Side-chain chemistry at a nanobody interface

The chemical problem at this site was to cover exposed aliphatic and aromatic side chains while satisfying the acids, amides and backbone groups among them. The target was aminodeoxychorismate/anthranilate synthase component II from a Bacteroidota bacterium, and the binder was a nanobody. All structures and outcomes were computed, and none was confirmed by experiment.

Target sequence: MLLLIDNYDSFTYNLSDYFYQLEQEQLIIRNDEKDAEELSAFNFSGIVLSPGPGTPQNSGNLMKIIEYWHEKVPILGICLGHQALGCYFGAKLIKTHFPMHGKISETELKKHPMWNDIPNKINVCRYHSLAIDISKCNNITQTAVCSNDNINMAFAHKYLPIWGIQFHPEAILTEYGLQILKNWLNAFILHKK

Starting nanobody: QVQLVESGGGSVQAGGSLRLSCAASGSLDDFLELAWFRQAPGKGREGVAVIGEEIIYADAVKGRFTISQDNAKNTLYLQMNSLKPEDTAMYYCAARRRIKYPRSRSDKEPSIYWGQGTQVTVSS

Residues were numbered sequentially along each chain, without an antibody numbering scheme. Every substitution was made in the binder, and each mutant was built from and compared with the baseline, the best design up to that point.

(1) The E33Y/D59K/R103K mutant was predicted to bind far worse. Glu33 in CDR1 had touched the target's Phe11 and Ile172 and hydrogen-bonded to the Ile172 backbone, while Arg103 in CDR3 had formed a salt bridge with target Asp17. Asp59 had made no lasting contact. Either polar interaction might have suffered, but the mutant could not be placed reliably.

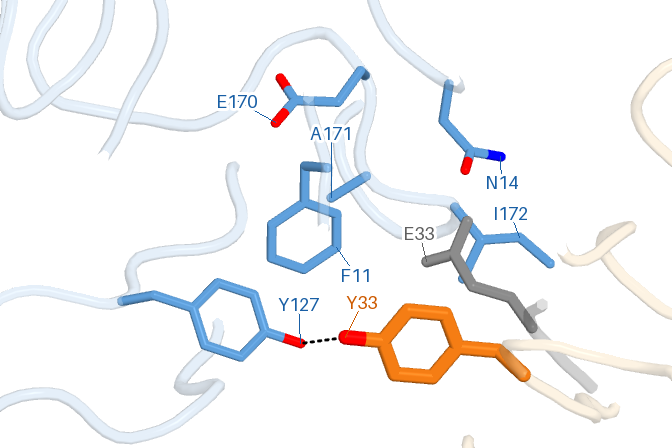
E33Y near target Phe11, Asn14 and Ile172, with the old side chain gray, the new one orange and target residues blue. In every panel, a dashed line is a polar contact in that particular model; the text follows the consensus of the predictions, so the two can differ.

(2) Relative to the baseline, I56V/R97K/S111F seemed to disfavor the modelled complex strongly. Ile56 in CDR2 had rested against target Gly102, Lys103, Ile104 and Tyr127, and Ser111 in CDR3 had hydrogen-bonded to target Asp17 and Gln21. Arg97 had been peripheral. Valine offered less surface and phenylalanine no hydroxyl, but no dependable structure emerged to test either explanation.

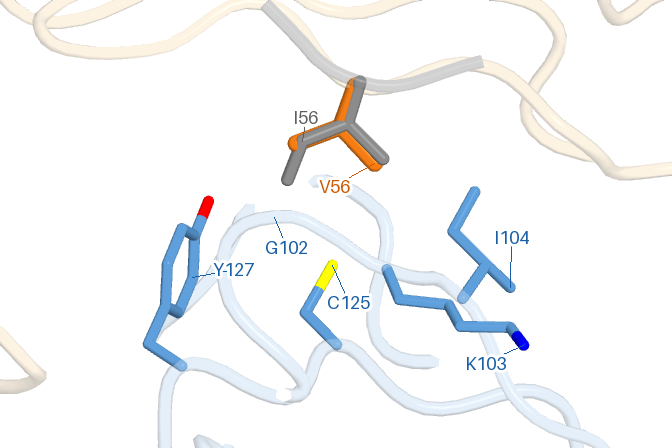
I56V laid onto the earlier design's pose, near target Gly102, Lys103, Ile104 and Tyr127.

(3) Mutant I56H/R103I/R105I was classed as sharply affinity-lowering in the prediction. His56 hydrogen-bonded to the backbone of target His101 but gave up the contacts with Lys103, Ile104 and Tyr127. Ile103 could not form a salt bridge with target Asp17. Ile105 reached more of the target, apparently too little to compensate, and the binder's Ser104 and Ser111 each lost a hydrogen bond.

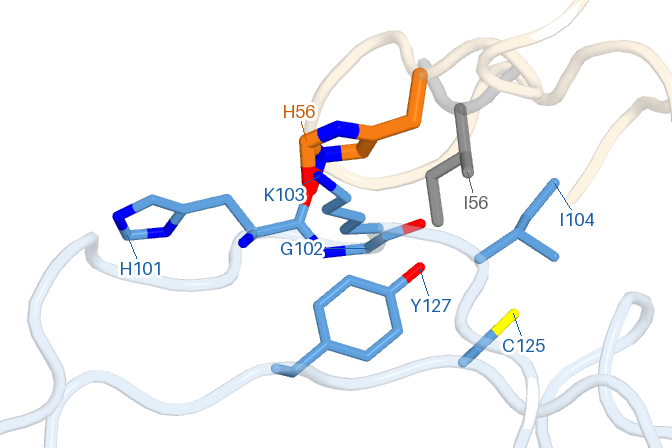
I56H near target His101, Gly102, Ile104 and Tyr127.

(4) When P102L was introduced, predicted affinity rose. Pro102 in CDR3 had made no consistent contact, whereas leucine lay against Gln26 and Ile28 on a target strand. The backbone of binder Asp107 also gained a hydrogen bond to target Tyr20. The longer aliphatic side chain probably helped by covering unused surface, although removing proline may also have relaxed the loop. This mutant became the baseline.

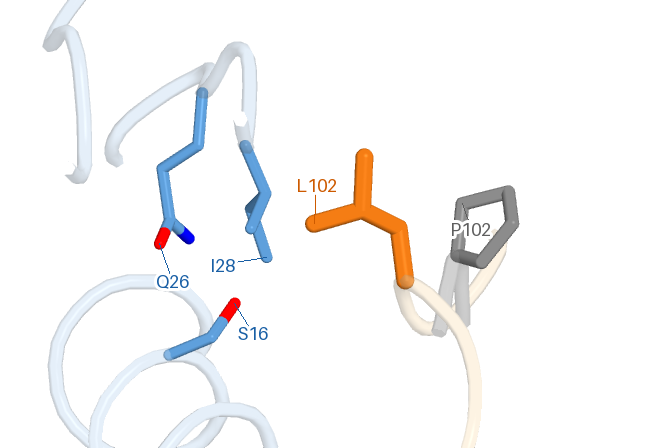
P102L near target Ser16, Gln26 and Ile28.

(5) The I99G mutant was expected to bind much more weakly. Ile99 in CDR3 had covered Tyr13 and Asp17 on a target helix, and glycine offered only a backbone hydrogen bond to target Asn14. The contacts just gained by binder Leu102 and Asp107 disappeared too, suggesting that a side chain at 99 helped hold the loop in place.

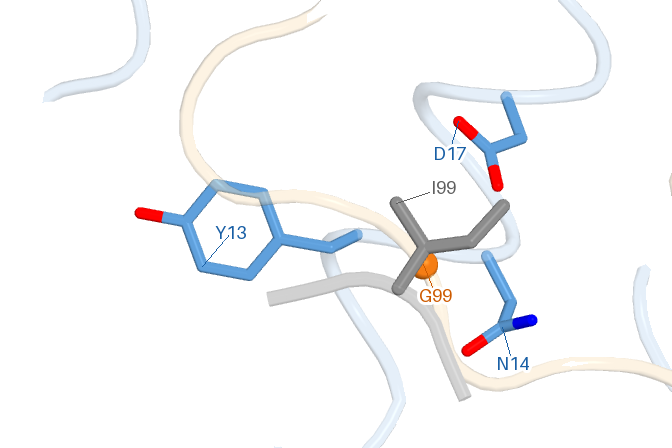
I99G near target Tyr13, Asn14 and Asp17.

(6) L32R/K100R/Y101K seemed to leave computed complex formation essentially unchanged, and the baseline was kept. In CDR1, Arg32 exchanged leucine's contacts with target Phe11 and Asn14 for hydrogen bonds to Ser10, plausibly an even trade. Binder Arg97 lost a backbone hydrogen bond to target Asn14. Positions 100 and 101 only grazed target Tyr13, before and after.

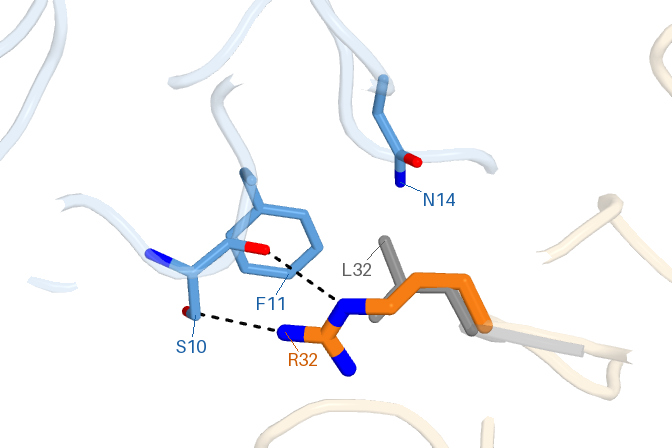
L32R near target Ser10, Phe11 and Asn14.

(7) Mutant E53L/R96G/K100R was predicted to be severely affinity-lowering, and it found no trustworthy placement. Arg96 in CDR3 had touched target Ile172 and hydrogen-bonded to Tyr18 and the Glu170 backbone, joining a helix and a loop. Glycine could supply none of this, making R96G a natural suspect. However, E53L also removed a hydrogen-bonding partner of target Ser10, while position 100 had been marginal.

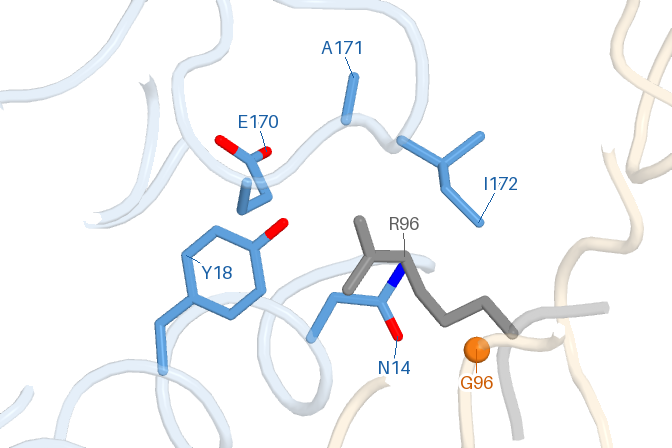
R96G near target Asn14, Tyr18, Glu170 and Ile172.

(8) With L32I/E53L/Y57F in the binder, predicted affinity increased. Leu53 in CDR2 gave up the hydrogen bond to target Ser10 but touched both Phe11 and Tyr127, aromatic rings that plausibly suited leucine better than a carboxylate. Ile32 kept leucine's contacts, Phe57 remained peripheral, and binder Glu33 and Glu54 each extended their contact. No substitution was tested alone, and all three entered the baseline. The gain suggested that E53L had not been the main problem in mutant 7.

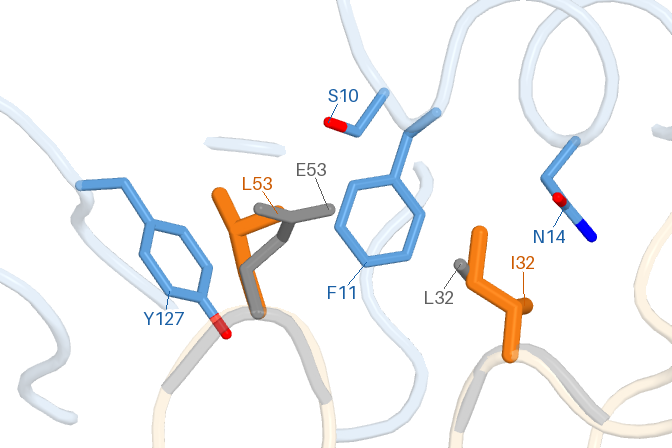
L32I and E53L near target Ser10, Phe11, Asn14 and Tyr127.

(9) The A58I/I99R/E109K mutant was predicted to bind better. Ile58 in CDR2 made a hydrophobic contact with target Ile104, which alanine had hardly reached. Arg99 still covered target Tyr13 and Asp17 and added a salt bridge to the latter, while Lys109 had no stable partner. Binder Glu33 and Lys100 gained hydrogen bonds as a few other contacts lapsed. All three substitutions were carried forward.

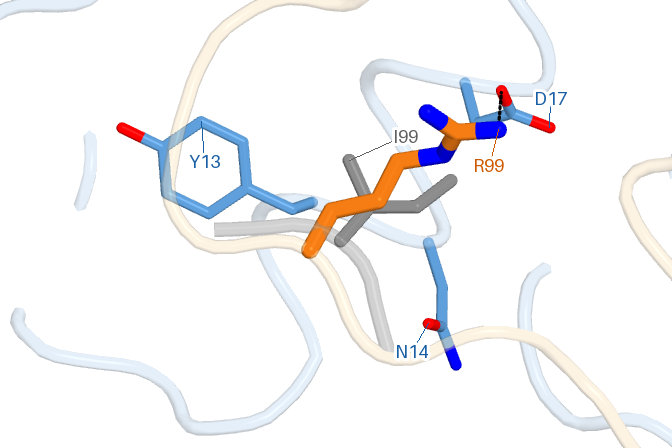
I99R near target Tyr13, Asn14 and Asp17.

(10) Against the new baseline, A35D seemed to disfavor the predicted complex heavily. Ala35 in CDR1 had sat directly against target Ile172. Aspartate was larger and would have had to shed water beside a hydrocarbon, a likely reason why no convincing arrangement of the two chains was found.

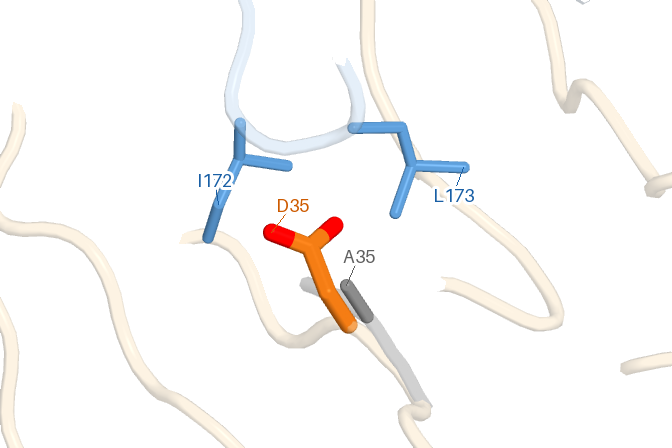
A35D laid onto the earlier design's pose, near target Ile172 and Leu173.

(11) Mutant V50M was classed as affinity-lowering by the calculation. Val50 in CDR2 had touched both Ile172 and Leu173 of the target, but methionine retained only Leu173. Contacts shifted elsewhere, with binder Glu33 and Lys100 losing hydrogen bonds and Arg97 regaining one. A compact, branched side chain apparently fitted better than a long, flexible one.

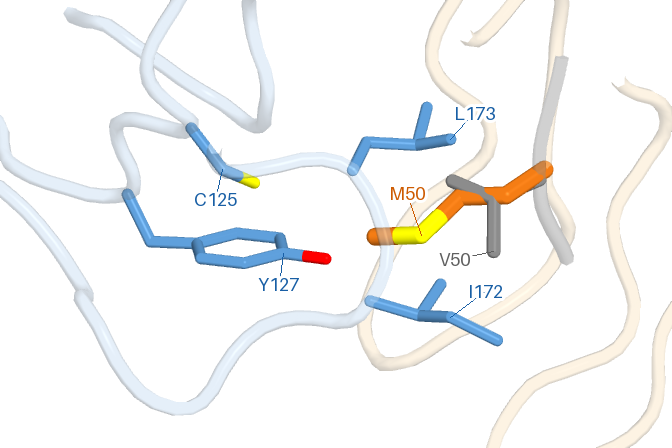
V50M near target Tyr127, Ile172 and Leu173.

(12) When A35M was introduced, computed affinity fell steeply. Methionine still touched target Ile172, but binder Phe37 lost target Leu173, and binder Glu33 lost target Ala171 and its hydrogen bond to Asn14. New contacts from binder Ile56 and Arg96 did not make up the difference. Since charged and nonpolar replacements had both fared badly, space at position 35 was probably limiting.

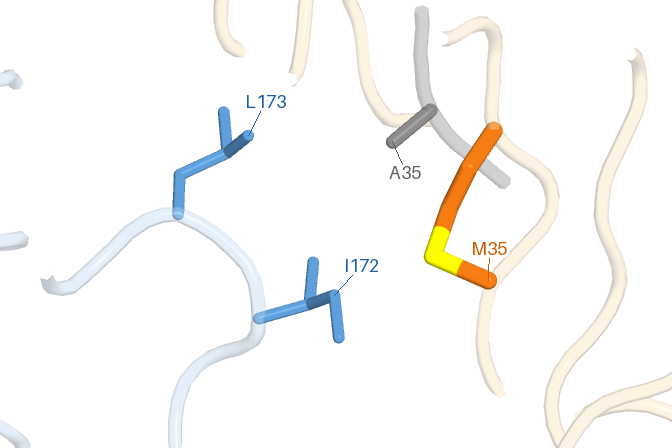
A35M near target Ile172 and Leu173.

(13) The K100R/R103P/R105L mutant probably bound worse, according to the prediction. Arg103 and Arg105 had formed salt bridges with target Asp17 and Glu25, respectively. Proline and leucine both touched target Tyr20 but could pair with neither acid. The backbone hydrogen bond from position 100 to target Tyr13 also vanished. Lost charge pairing was a plausible cause, though it was not isolated.

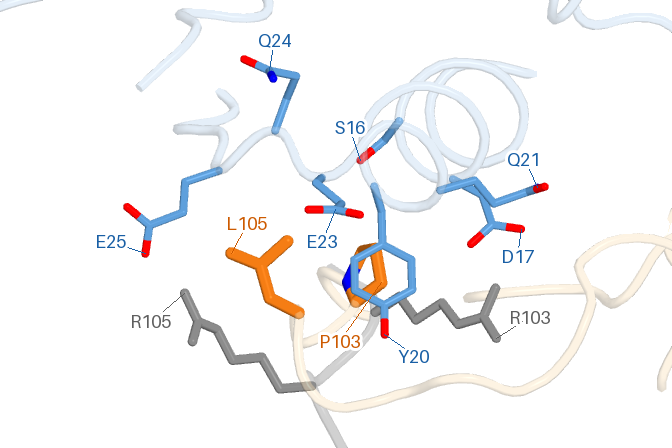
R105L and R103P near target Asp17, Tyr20, Glu23 and Glu25.

(14) E54L/R96P/S111F seemed to disfavor computed complex formation greatly. Glu54 in CDR2 had lain against target His101, Gly102 and Tyr127, while Arg96 and Ser111 had supplied hydrogen bonds that proline and phenylalanine side chains could not. The mutant's placement was too uncertain to divide the blame.

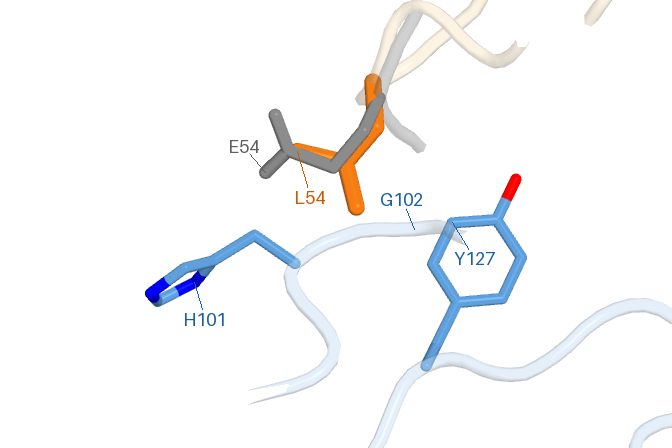
E54L laid onto the earlier design's pose, near target His101, Gly102 and Tyr127.

(15) The reversion R99I was predicted to be affinity-preserving, and the baseline retained arginine. Isoleucine lost the salt bridge but still covered target Tyr13 and Asp17, while a backbone hydrogen bond from binder Asp107 appeared as one from Lys100 disappeared. Read alongside I99G, this suggested that bulk mattered more than charge here. The gain in mutant 9 therefore probably came from A58I, E109K or both.

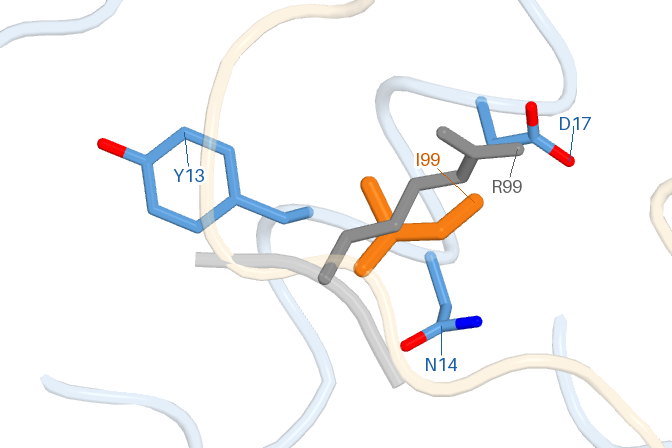
R99I near target Tyr13, Asn14 and Asp17.

(16) With R105P/S111R/I112V in the binder, expected affinity dropped markedly. Pro105 lost the salt bridge to target Glu25, and Arg111 touched target Asp17 and Gln21 without serine's hydrogen bonds. Val112 still reached target Ile172. Binder Leu102 and Arg103 also lost their strand contacts and salt bridge, respectively, suggesting that much of CDR3 had shifted.

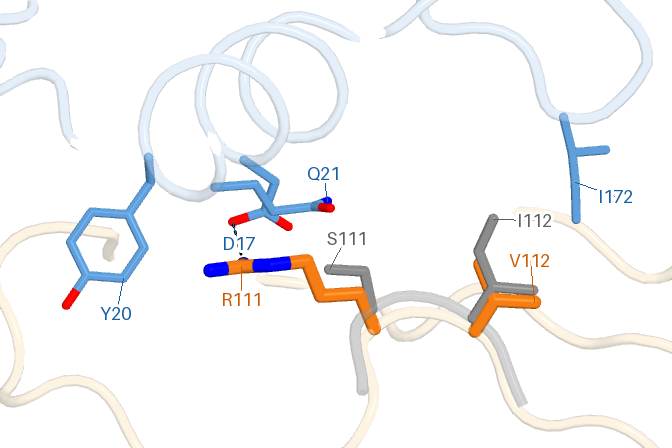
S111R and I112V near target Asp17, Gln21 and Ile172.

(17) The I32Y/I56T/R96Y mutant was predicted to bind far less well, and no reliable complex was obtained. Ile32 had touched target Phe11, Ile56 had covered the patch around target Ile104, and Arg96 had linked target Tyr18 and Glu170. Threonine's polarity or the loss of arginine's hydrogen-bond donors could have been responsible, as could the added bulk at 32.

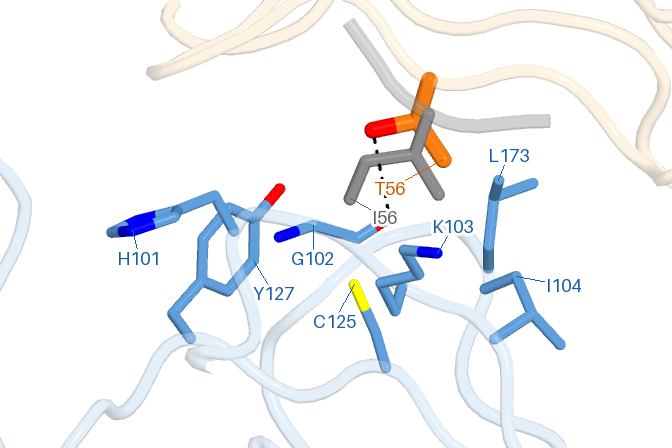
I56T near target Gly102, Lys103, Ile104 and Tyr127.

(18) Relative to the baseline, V50Y/L53P/R103G seemed to disfavor the modelled complex substantially. Tyr50 kept target Ile172 and Leu173 and hydrogen-bonded to Tyr127, but binder Ala35 lost Ile172, perhaps through crowding. Pro53 no longer reached target Tyr127. Gly103 lost the salt bridge to target Asp17, and a replacement from binder Arg97 did not rescue the mutant.

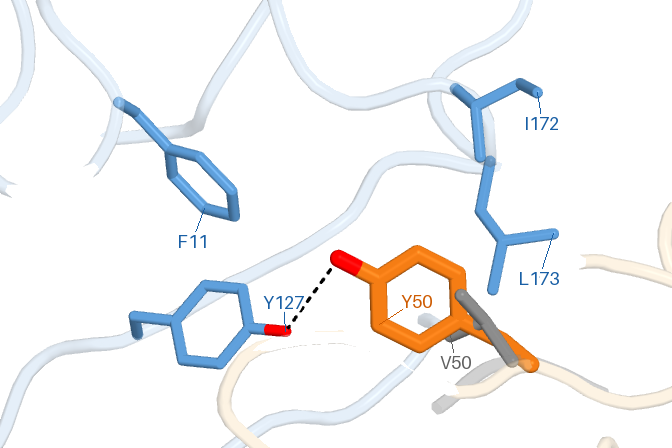
V50Y near target Phe11, Tyr127, Ile172 and Leu173.

The best design overall was mutant 9, which carried L32I, E53L, Y57F, A58I, I99R, P102L and E109K. It was predicted to bind far better than the starting nanobody, with a confidently modelled interface.

Final nanobody: QVQLVESGGGSVQAGGSLRLSCAASGSLDDFIELAWFRQAPGKGREGVAVIGLEIIFIDAVKGRFTISQDNAKNTLYLQMNSLKPEDTAMYYCAARRRRKYLRSRSDKKPSIYWGQGTQVTVSS

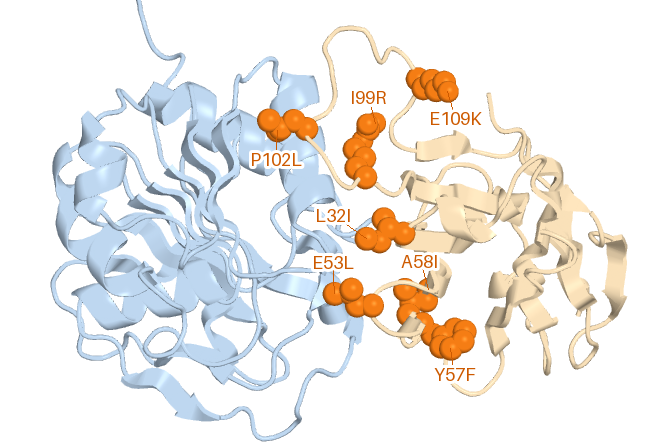
The final complex, with the target pale blue, the binder pale orange and the side chains that differ from the start as orange spheres.

The predictions favored a close hydrophobic fit around target Ile172 and Leu173, supplied by binder Ala35, Phe37, Val50 and Ile112. Position 35 needed to stay small, and position 50 did best with valine. Further out, they favored Leu102 against target Gln26 and Ile28, and a substantial side chain at 99, either isoleucine or arginine, over target Tyr13 and Asp17. Binder Leu53 between the target's aromatic rings and Ile58 against its Ile104 followed the same aliphatic pattern, although neither was tested alone.

The predictions also favored keeping binder Ile56 beside target Ile104 and Tyr127, along with a polar network: Glu33 to the target's Asn14 and Ile172 backbone, Arg96 to its Tyr18 and Glu170 backbone, Arg103 and Arg105 to its Asp17 and Glu25, and Ser111 to its Asp17 and Gln21. Every mutant that altered these positions fared worse, but each carried several substitutions, so their individual importance remained uncertain. The clearest things to avoid were added charge or bulk at 35, methionine at 50 and glycine at 99.